Designing a minibinder against a Bola-like protein

A histidine sits midway along a helix of the Bola-like protein from Opisthokonta, with a lysine and a leucine one turn before it and a strand nearby. This patch is the site for a helical minibinder of 76 residues.

Target sequence: MDALTADYLHKVIAERLEANLVQVQDMSGGCGLAFAVIIVSPIFQGKNKLMRHRLVNNALKQEMNSIHAFTQKVFTPEEWELQKVNYEN

Starting binder: QSEAEIAKEWIEQQAIELLEEIEEAGEDVEPEEIFDYFEPIIDDYFKRIGDPELAKELKEKVKKIIKEFVEKRKNQ

Structure prediction before any mutation:
Amino acid sequence: MDALTADYLHKVIAERLEANLVQVQDMSGGCGLAFAVIIVSPIFQGKNKLMRHRLVNNALKQEMNSIHAFTQKVFTPEEWELQKVNYEN
Amino acid sequence: QSEAEIAKEWIEQQAIELLEEIEEAGEDVEPEEIFDYFEPIIDDYFKRIGDPELAKELKEKVKKIIKEFVEKRKNQ
């Protein structure tokens, strides 16, 4: 398994989860061991929070073998419009 | 801080955050479904690092977190 990067995770999350917006932060100082992500995707429509977390973990099952800590916040595009002010830099 | 302690703290925080998200959304999710989400995550991680006894300990902690959260909601 190659070391995971934020750029790689961004790409695979965007592709596998059909995301409109992806934010990935490496929380391990660039070591690829811990990530915090925000995922905005229409595929979350009609799914409760637990279903969404399962969907993400299933989509990233192989990558999870290399990650020690993975924090996720997941939104539909409609939910994101209400929440984005809380995550603006 | 050890790798195992970092993972333990992360999983505990994830349980709290997921429960808070469920409450904010007004969703009715069975406690067993929440635990079933965390169980394989805990088992897979601590199997990789060779510490299944910590996995057992952490699973009991997650059950306690879920139980306390459910009891808090019943008192409202």

All structures here are computed, as is every verdict on whether binding rises, falls or holds; nothing is measured. Each round makes its replacements in the binder and is compared with the best design so far.

1. Problem: Is the Glu17Gln/Leu18Ser/Glu27Tyr variant predicted to lose affinity for the target? Solution: Yes, heavily, and no reliable bound structure emerges. In the starting binder, Glu17 and Leu18 lie in the first helix, where Glu17 only grazes the target and Leu18 rests against target Lys49 and His53. Glu27, in the following loop, hydrogen-bonds to the target Lys49 backbone. Losing the leucine's bulk or the loop's carboxylate could each be costly. The starting design stays.

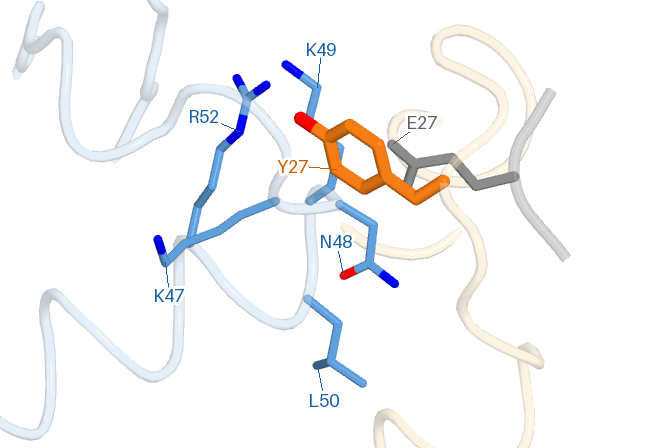
Glu27Tyr, overlaid on the earlier pose near target Asn48, Lys49 and Leu50, with the old side chain gray, the new one orange and target residues blue. These views use one predicted model apiece and draw its polar contacts as dashes; the description keeps to bonds found in a majority of the models.

2. Problem: Does the Ile6Met variant hold the target more tightly in the model? Solution: Seemingly not; its grip stays similar. Neither side chain makes lasting contact with the target from this spot early in the first helix, which probably explains the indifference. Ile6 is retained.

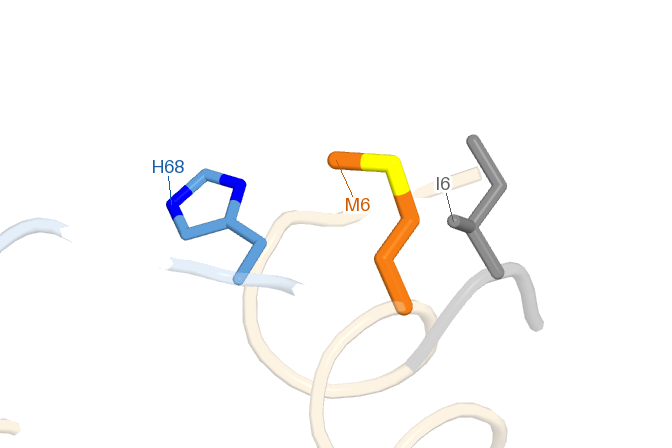
Ile6Met beside target His68.

3. Problem: In what direction, if any, would Glu27Leu move predicted binding? Solution: Sharply downward, leaving no trustworthy docked arrangement. Binder Glu27 lies against target Asn48 and Lys49 and accepts a hydrogen bond from the latter's backbone, at the start of a helix. Such exposed backbone NH groups suit a carboxylate, and leucine offers no acceptor. This lone replacement suggests that the bond is an anchor, and Glu27 stays.

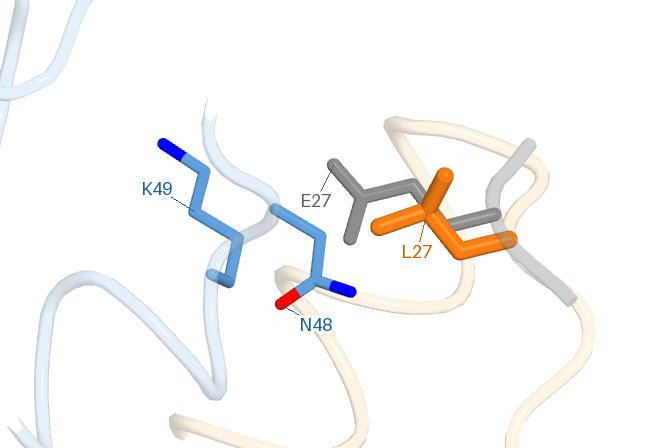
Glu27Leu beside target Asn48 and Lys49.

4. Problem: Is the Tyr45Lys variant expected to lose affinity? Solution: No, it gains predicted affinity and is carried forward. In the binder's second helix, Tyr45 leans on target His68, whereas Lys45 hydrogen-bonds to the backbone of target Ile67. A flexible amine may suit this loop's carbonyls better than a ring does. Binder Ala25 also comes to rest on target Lys49.

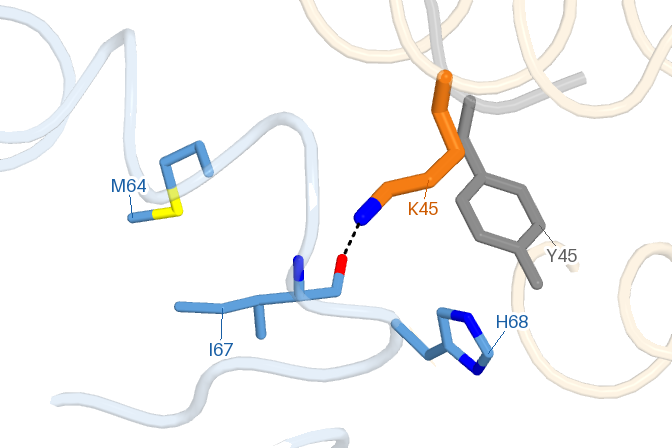
Tyr45Lys near target Met64, Ile67 and His68.

5. Problem: Does Tyr37Asp/Arg48Asp give a tighter modelled hold? Solution: Seemingly not; the grip loosens, and the pair is dropped. From the second helix, binder Tyr37 spans target Leu50, His53, Arg54 and Asn57. Asp37 forms a salt bridge with Arg54 but no longer reaches His53 or Asn57, while binder Asp48 nearly loses the arginine's contact with target Asn65. The new charge pair apparently cannot repay the lost surface.

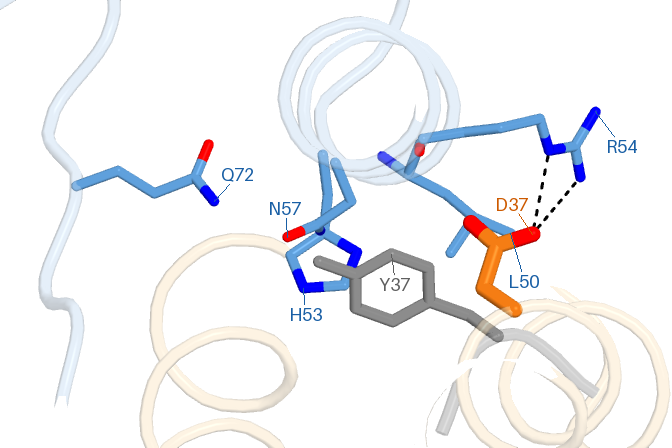
Tyr37Asp among target Leu50, His53, Arg54 and Asn57.

6. Problem: Which way, if at all, does Ala25Val move computed binding? Solution: Downward, so Ala25 stays. Both residues touch target Lys49 from the end of the first helix, but with valine, binder Glu21 loses its salt bridge to target Lys73. The branched side chain may crowd this corner or fit the helix less well.

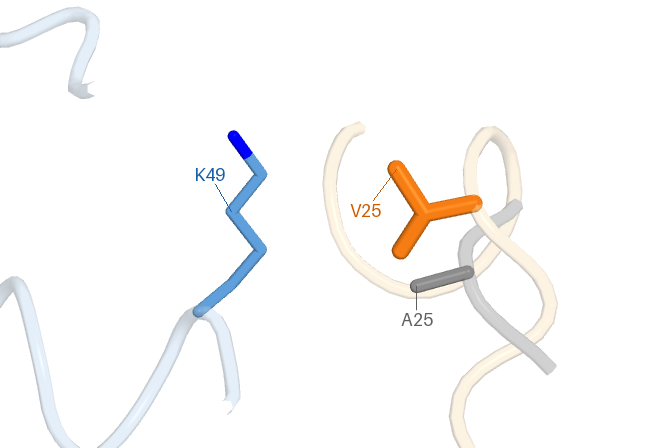
Ala25Val beside target Lys49.

7. Problem: Does Glu3Ser/Leu18Val cost predicted affinity? Solution: Yes, affinity is lost, and neither replacement is kept. Binder Ser3 gives up the glutamate's hydrogen bond to target His68. Binder Leu18 nestles against target Lys49, Leu50 and His53, while the shorter valine only skims the last two. Reach may matter as well as hydrophobicity, though either replacement could be responsible.

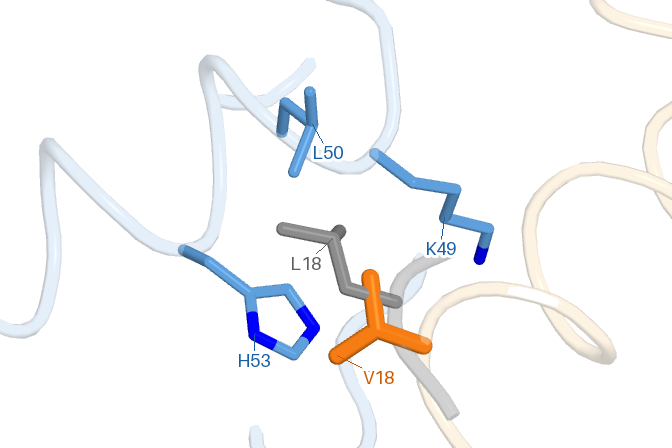
Leu18Val facing target Lys49, Leu50 and His53.

8. Problem: Is the Ile41Gly variant predicted to grip more tightly? Solution: Seemingly not; its grip is much the same. Glycine removes the contact between this second-helix position and target Asn57, and contacts along the binder's first helix reshuffle. The isoleucine's contact seems dispensable, but with no gain Ile41 remains.

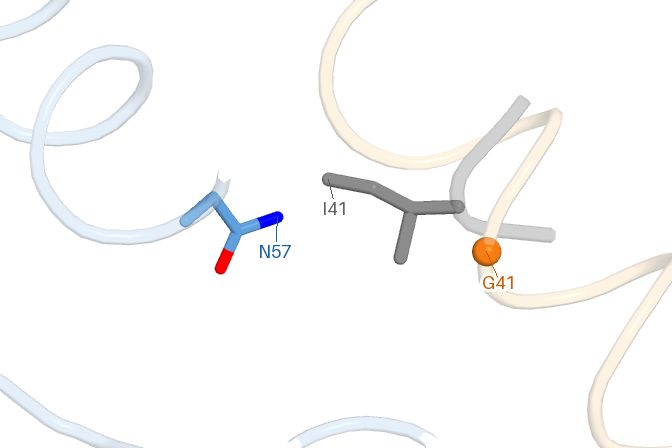
Ile41Gly beside target Asn57.

9. Problem: In what direction, if any, would Glu33Ser/Tyr37Val shift modelled binding? Solution: Downward, and the pair is set aside. Binder Glu33 has little contact to lose, and Ser33 adds a hydrogen bond from its backbone to target Arg54. Val37, however, reaches only target Leu50. A small hydrophobic group is probably a poor substitute for the broad tyrosine ring.

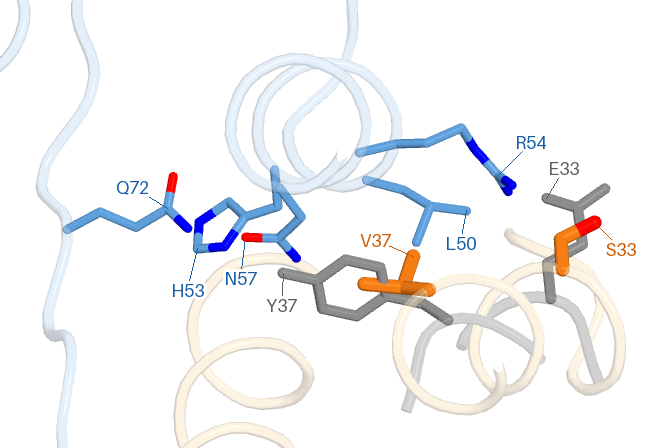
Tyr37Val and Glu33Ser near target Leu50, His53, Arg54 and Asn57.

10. Problem: Is affinity expected to fall with Glu27Asp/Val29Ser/Glu33Asn? Solution: Yes, and the set is not kept. Binder Asp27 preserves the bond to the target Lys49 backbone but otherwise touches only target Asn48. Ser29, in the same loop, trades valine's contact with target Leu50 for a hydrogen bond to Asn48, and the backbone of Asn33 bonds to target Arg54. Binder Leu18 also slips off Lys49 and Leu50, so weaker nonpolar contact is a plausible cause.

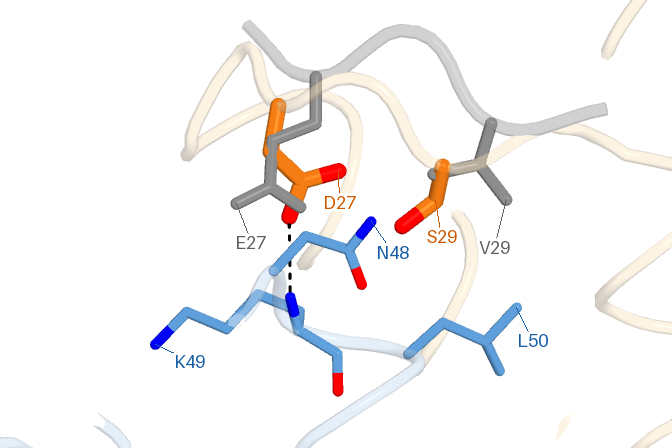
Glu27Asp and Val29Ser beside target Asn48, Lys49 and Leu50.

11. Problem: Does the Glu21Arg/Glu33Asp variant hold on more firmly in the prediction? Solution: Seemingly not; its hold weakens, and the pair is discarded. From the first helix, binder Glu21 hydrogen-bonds to target His53 and pairs with target Lys73. Arg21 does neither and brings positive charge next to target Lys49. Since position 33 stays marginal with either acid, the charge reversal is the likelier cause.

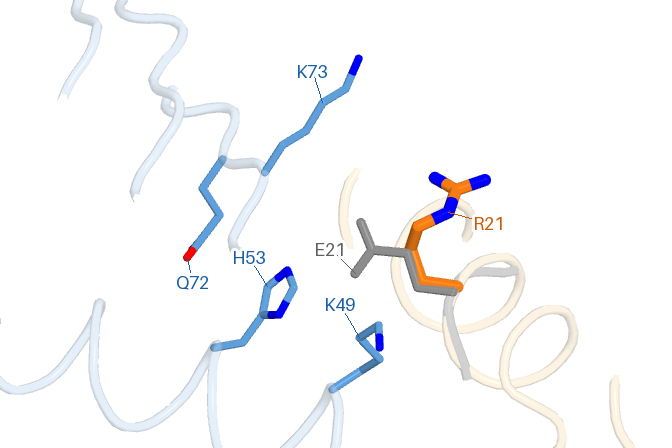
Glu21Arg near target Lys49, His53 and Lys73.

12. Problem: What does Glu17Pro do to computed binding? Solution: It moves it downward, so Glu17 remains. Proline sits closer against target Thr71, but binder Trp10 leaves target Phe70 and binder Val29 leaves target Leu50. Lacking a backbone NH, proline may distort the first helix and disturb contacts well away from itself.

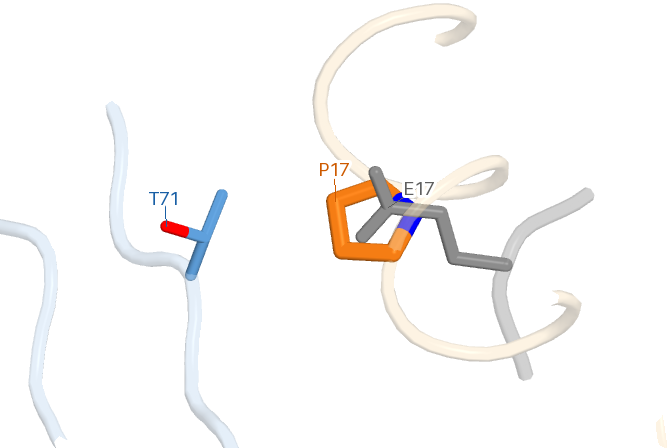
Glu17Pro beside target Thr71.

13. Problem: Does the Glu17Asp/Asp36Arg/Tyr37Asn variant lose predicted affinity? Solution: Yes, and none of these is adopted. Binder Asp17 picks up contact with target Lys73, while Arg36 lacks even the aspartate's faint contact with target Arg54. Asn37 touches only target Leu50. Again, losing the tyrosine's coverage of the target helix is a likely contributor.

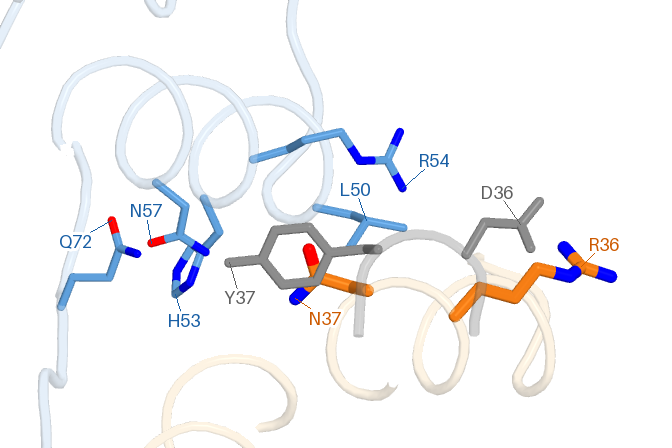
Tyr37Asn and Asp36Arg near target Leu50, His53, Arg54 and Asn57.

14. Problem: Is Glu17Asn/Glu21Asp modelled to hold the target more tightly? Solution: Seemingly yes, and both are carried forward. Where binder Glu17 only brushes target Thr71, Asn17 lies against it and hydrogen-bonds to the backbone of target Gln72. Binder Asp21 keeps the bond to target His53 and switches its salt bridge from target Lys73 to Lys49. Short polar groups may fit well between the target's helix and strand, though their separate shares are unknown.

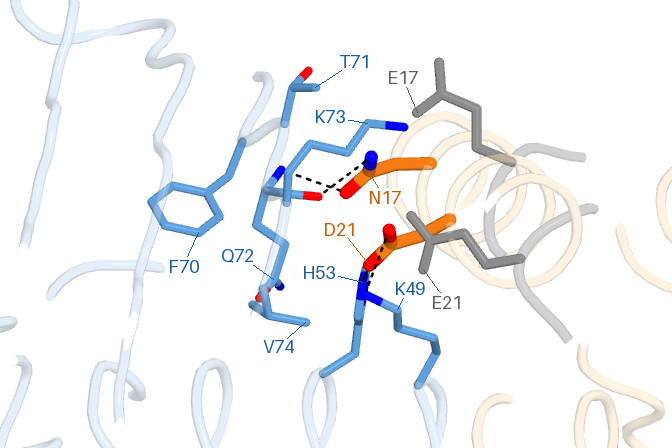
Glu21Asp and Glu17Asn among target Lys49, His53, Thr71, Gln72 and Lys73.

15. Problem: In what direction, if any, would Leu18His/Glu20Asp move predicted binding? Solution: Steeply downward, and the pair is dropped. Binder His18 keeps contact with target His53 but loses target Lys49 and Leu50, and the binder settles in a different position. Neither acid at position 20 engages the target, which points toward the polar ring fitting badly in the leucine's place.

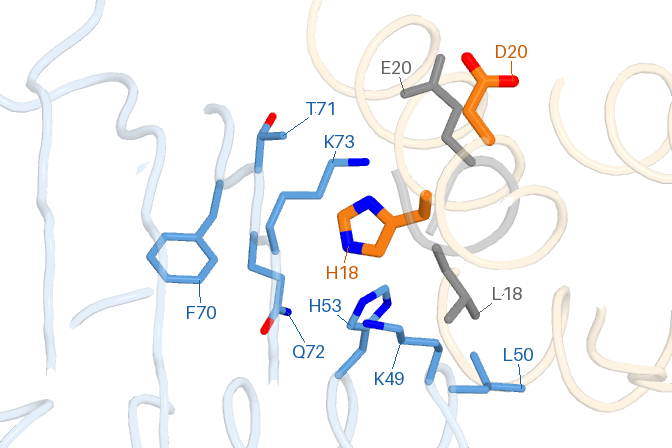
Leu18His and Glu20Asp near target Lys49, Leu50 and His53.

16. Problem: Is the Gln14Asp/Leu18Phe variant expected to lose affinity? Solution: Yes, by a wide margin, so Gln14 and Leu18 stay. Binder Gln14 hydrogen-bonds to target Asn57 and the target Phe70 backbone, and the shorter aspartate makes neither bond. Phe18 touches target Leu50 and His53 but misses Lys49, and the binder is displaced. Lost reach and an oversized ring may both contribute.

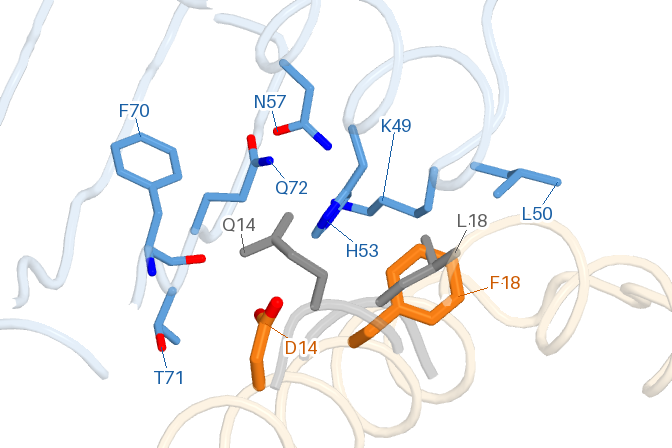
Leu18Phe and Gln14Asp near target Lys49, Leu50, His53, Asn57 and Phe70.

17. Problem: Does Trp10Gly/Glu33Asp/Pro40Gly tighten the computed grip? Solution: Seemingly yes, and all three are carried forward. Binder Trp10 covers target Met64, Ile67 and His68, while Gly10 hardly meets the target. Asp33 stays marginal, and position 40 makes no lasting contact either way. Binder Tyr37 regains contact with target His53 and bonds to its backbone. Removing a bulky ring or a helix proline may let the binder seat better, but the contacts leave the cause unclear.

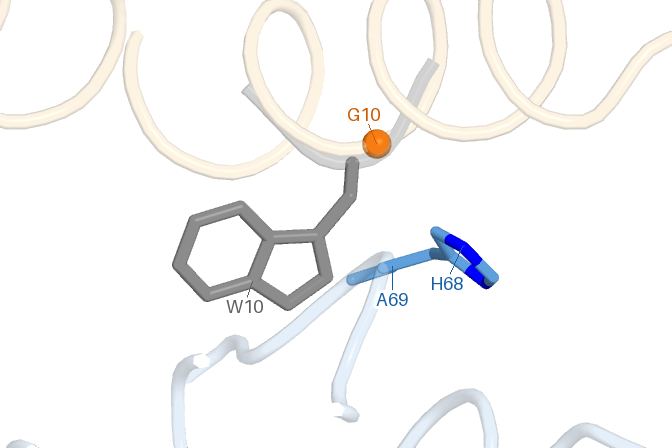
Trp10Gly near target His68 and Ala69, with the old binder overlaid on the new pose.

18. Problem: Which way, if any, does Asn17His/Ile41Val move modelled binding? Solution: Downward, and neither is kept. Binder His17 still touches target Thr71 but lacks the bond to the target Gln72 backbone, and Val41 draws back from target Asn57. Because glycine at position 41 makes little difference in round 8, the lost hydrogen bond is the likelier explanation.

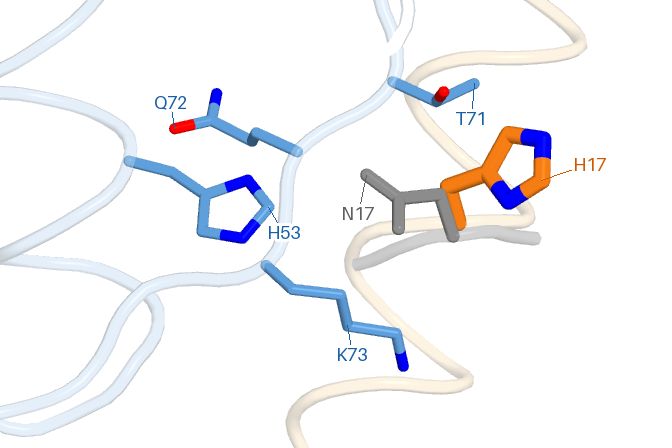
Asn17His near target His53, Thr71, Gln72 and Lys73.

19. Problem: Is the Gln14Val/Asp21Trp/Tyr37Asp variant predicted to lose affinity? Solution: Yes, severely, with no dependable complex to inspect. The replacements remove binder Gln14 from target Phe70, the acid that links target Lys49 and His53, and the tyrosine lying along the target helix. The loss cannot be pinned on any one of them, and all are dropped.

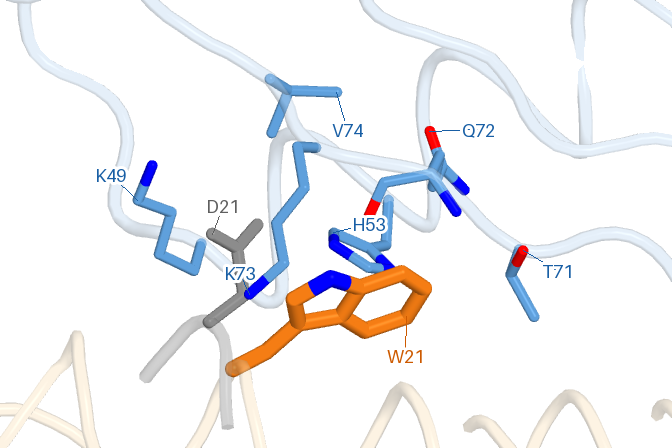
Asp21Trp, overlaid on the earlier pose near target Lys49, His53 and Lys73.

The best design overall comes from round 17 and is predicted to bind far better than the start. It carries Trp10Gly/Glu17Asn/Glu21Asp/Glu33Asp/Pro40Gly/Tyr45Lys.

Final binder: QSEAEIAKEGIEQQAINLLEDIEEAGEDVEPEDIFDYFEGIIDDKFKRIGDPELAKELKEKVKKIIKEFVEKRKNQ

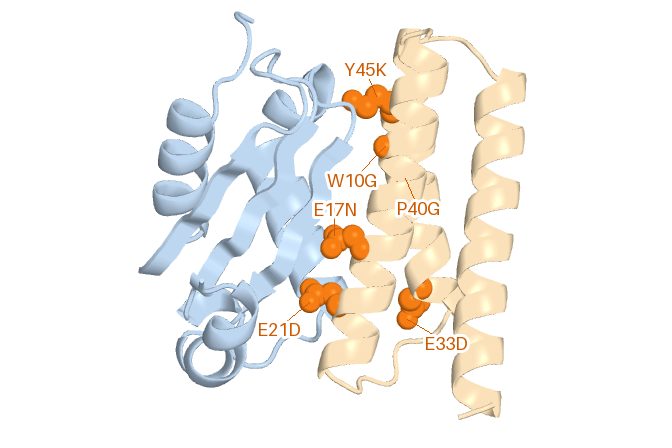
The final complex, with the target pale blue, the binder pale orange and side chains that differ from the start as orange spheres.

For this target, the predictions favor a binder built around target Lys49, Leu50 and His53. They favor a carboxylate at binder position 27 for the Lys49 backbone, leucine at 18 against all three residues, and a short acid at 21 for Lys49 and His53. A small alanine at 25, a nonpolar valine at 29 and a broad tyrosine at 37 complete this patch. Around it, they favor glutamine at 14 and asparagine at 17 along the target strand, and lysine at 45 for the backbone of target Met64 and Ile67. Binder Glu24 and Asp44 form modelled salt bridges with target Lys73 and Lys61, though neither is varied.

The predictions argue against a hydrophobic residue at binder position 27, proline at 17 and valine at 25. Less directly, since these are tried only in combination, they argue against replacing Leu18, shrinking Tyr37, or putting a positive or bulky residue at 21. Large side chains at 10 and 41 appear unnecessary.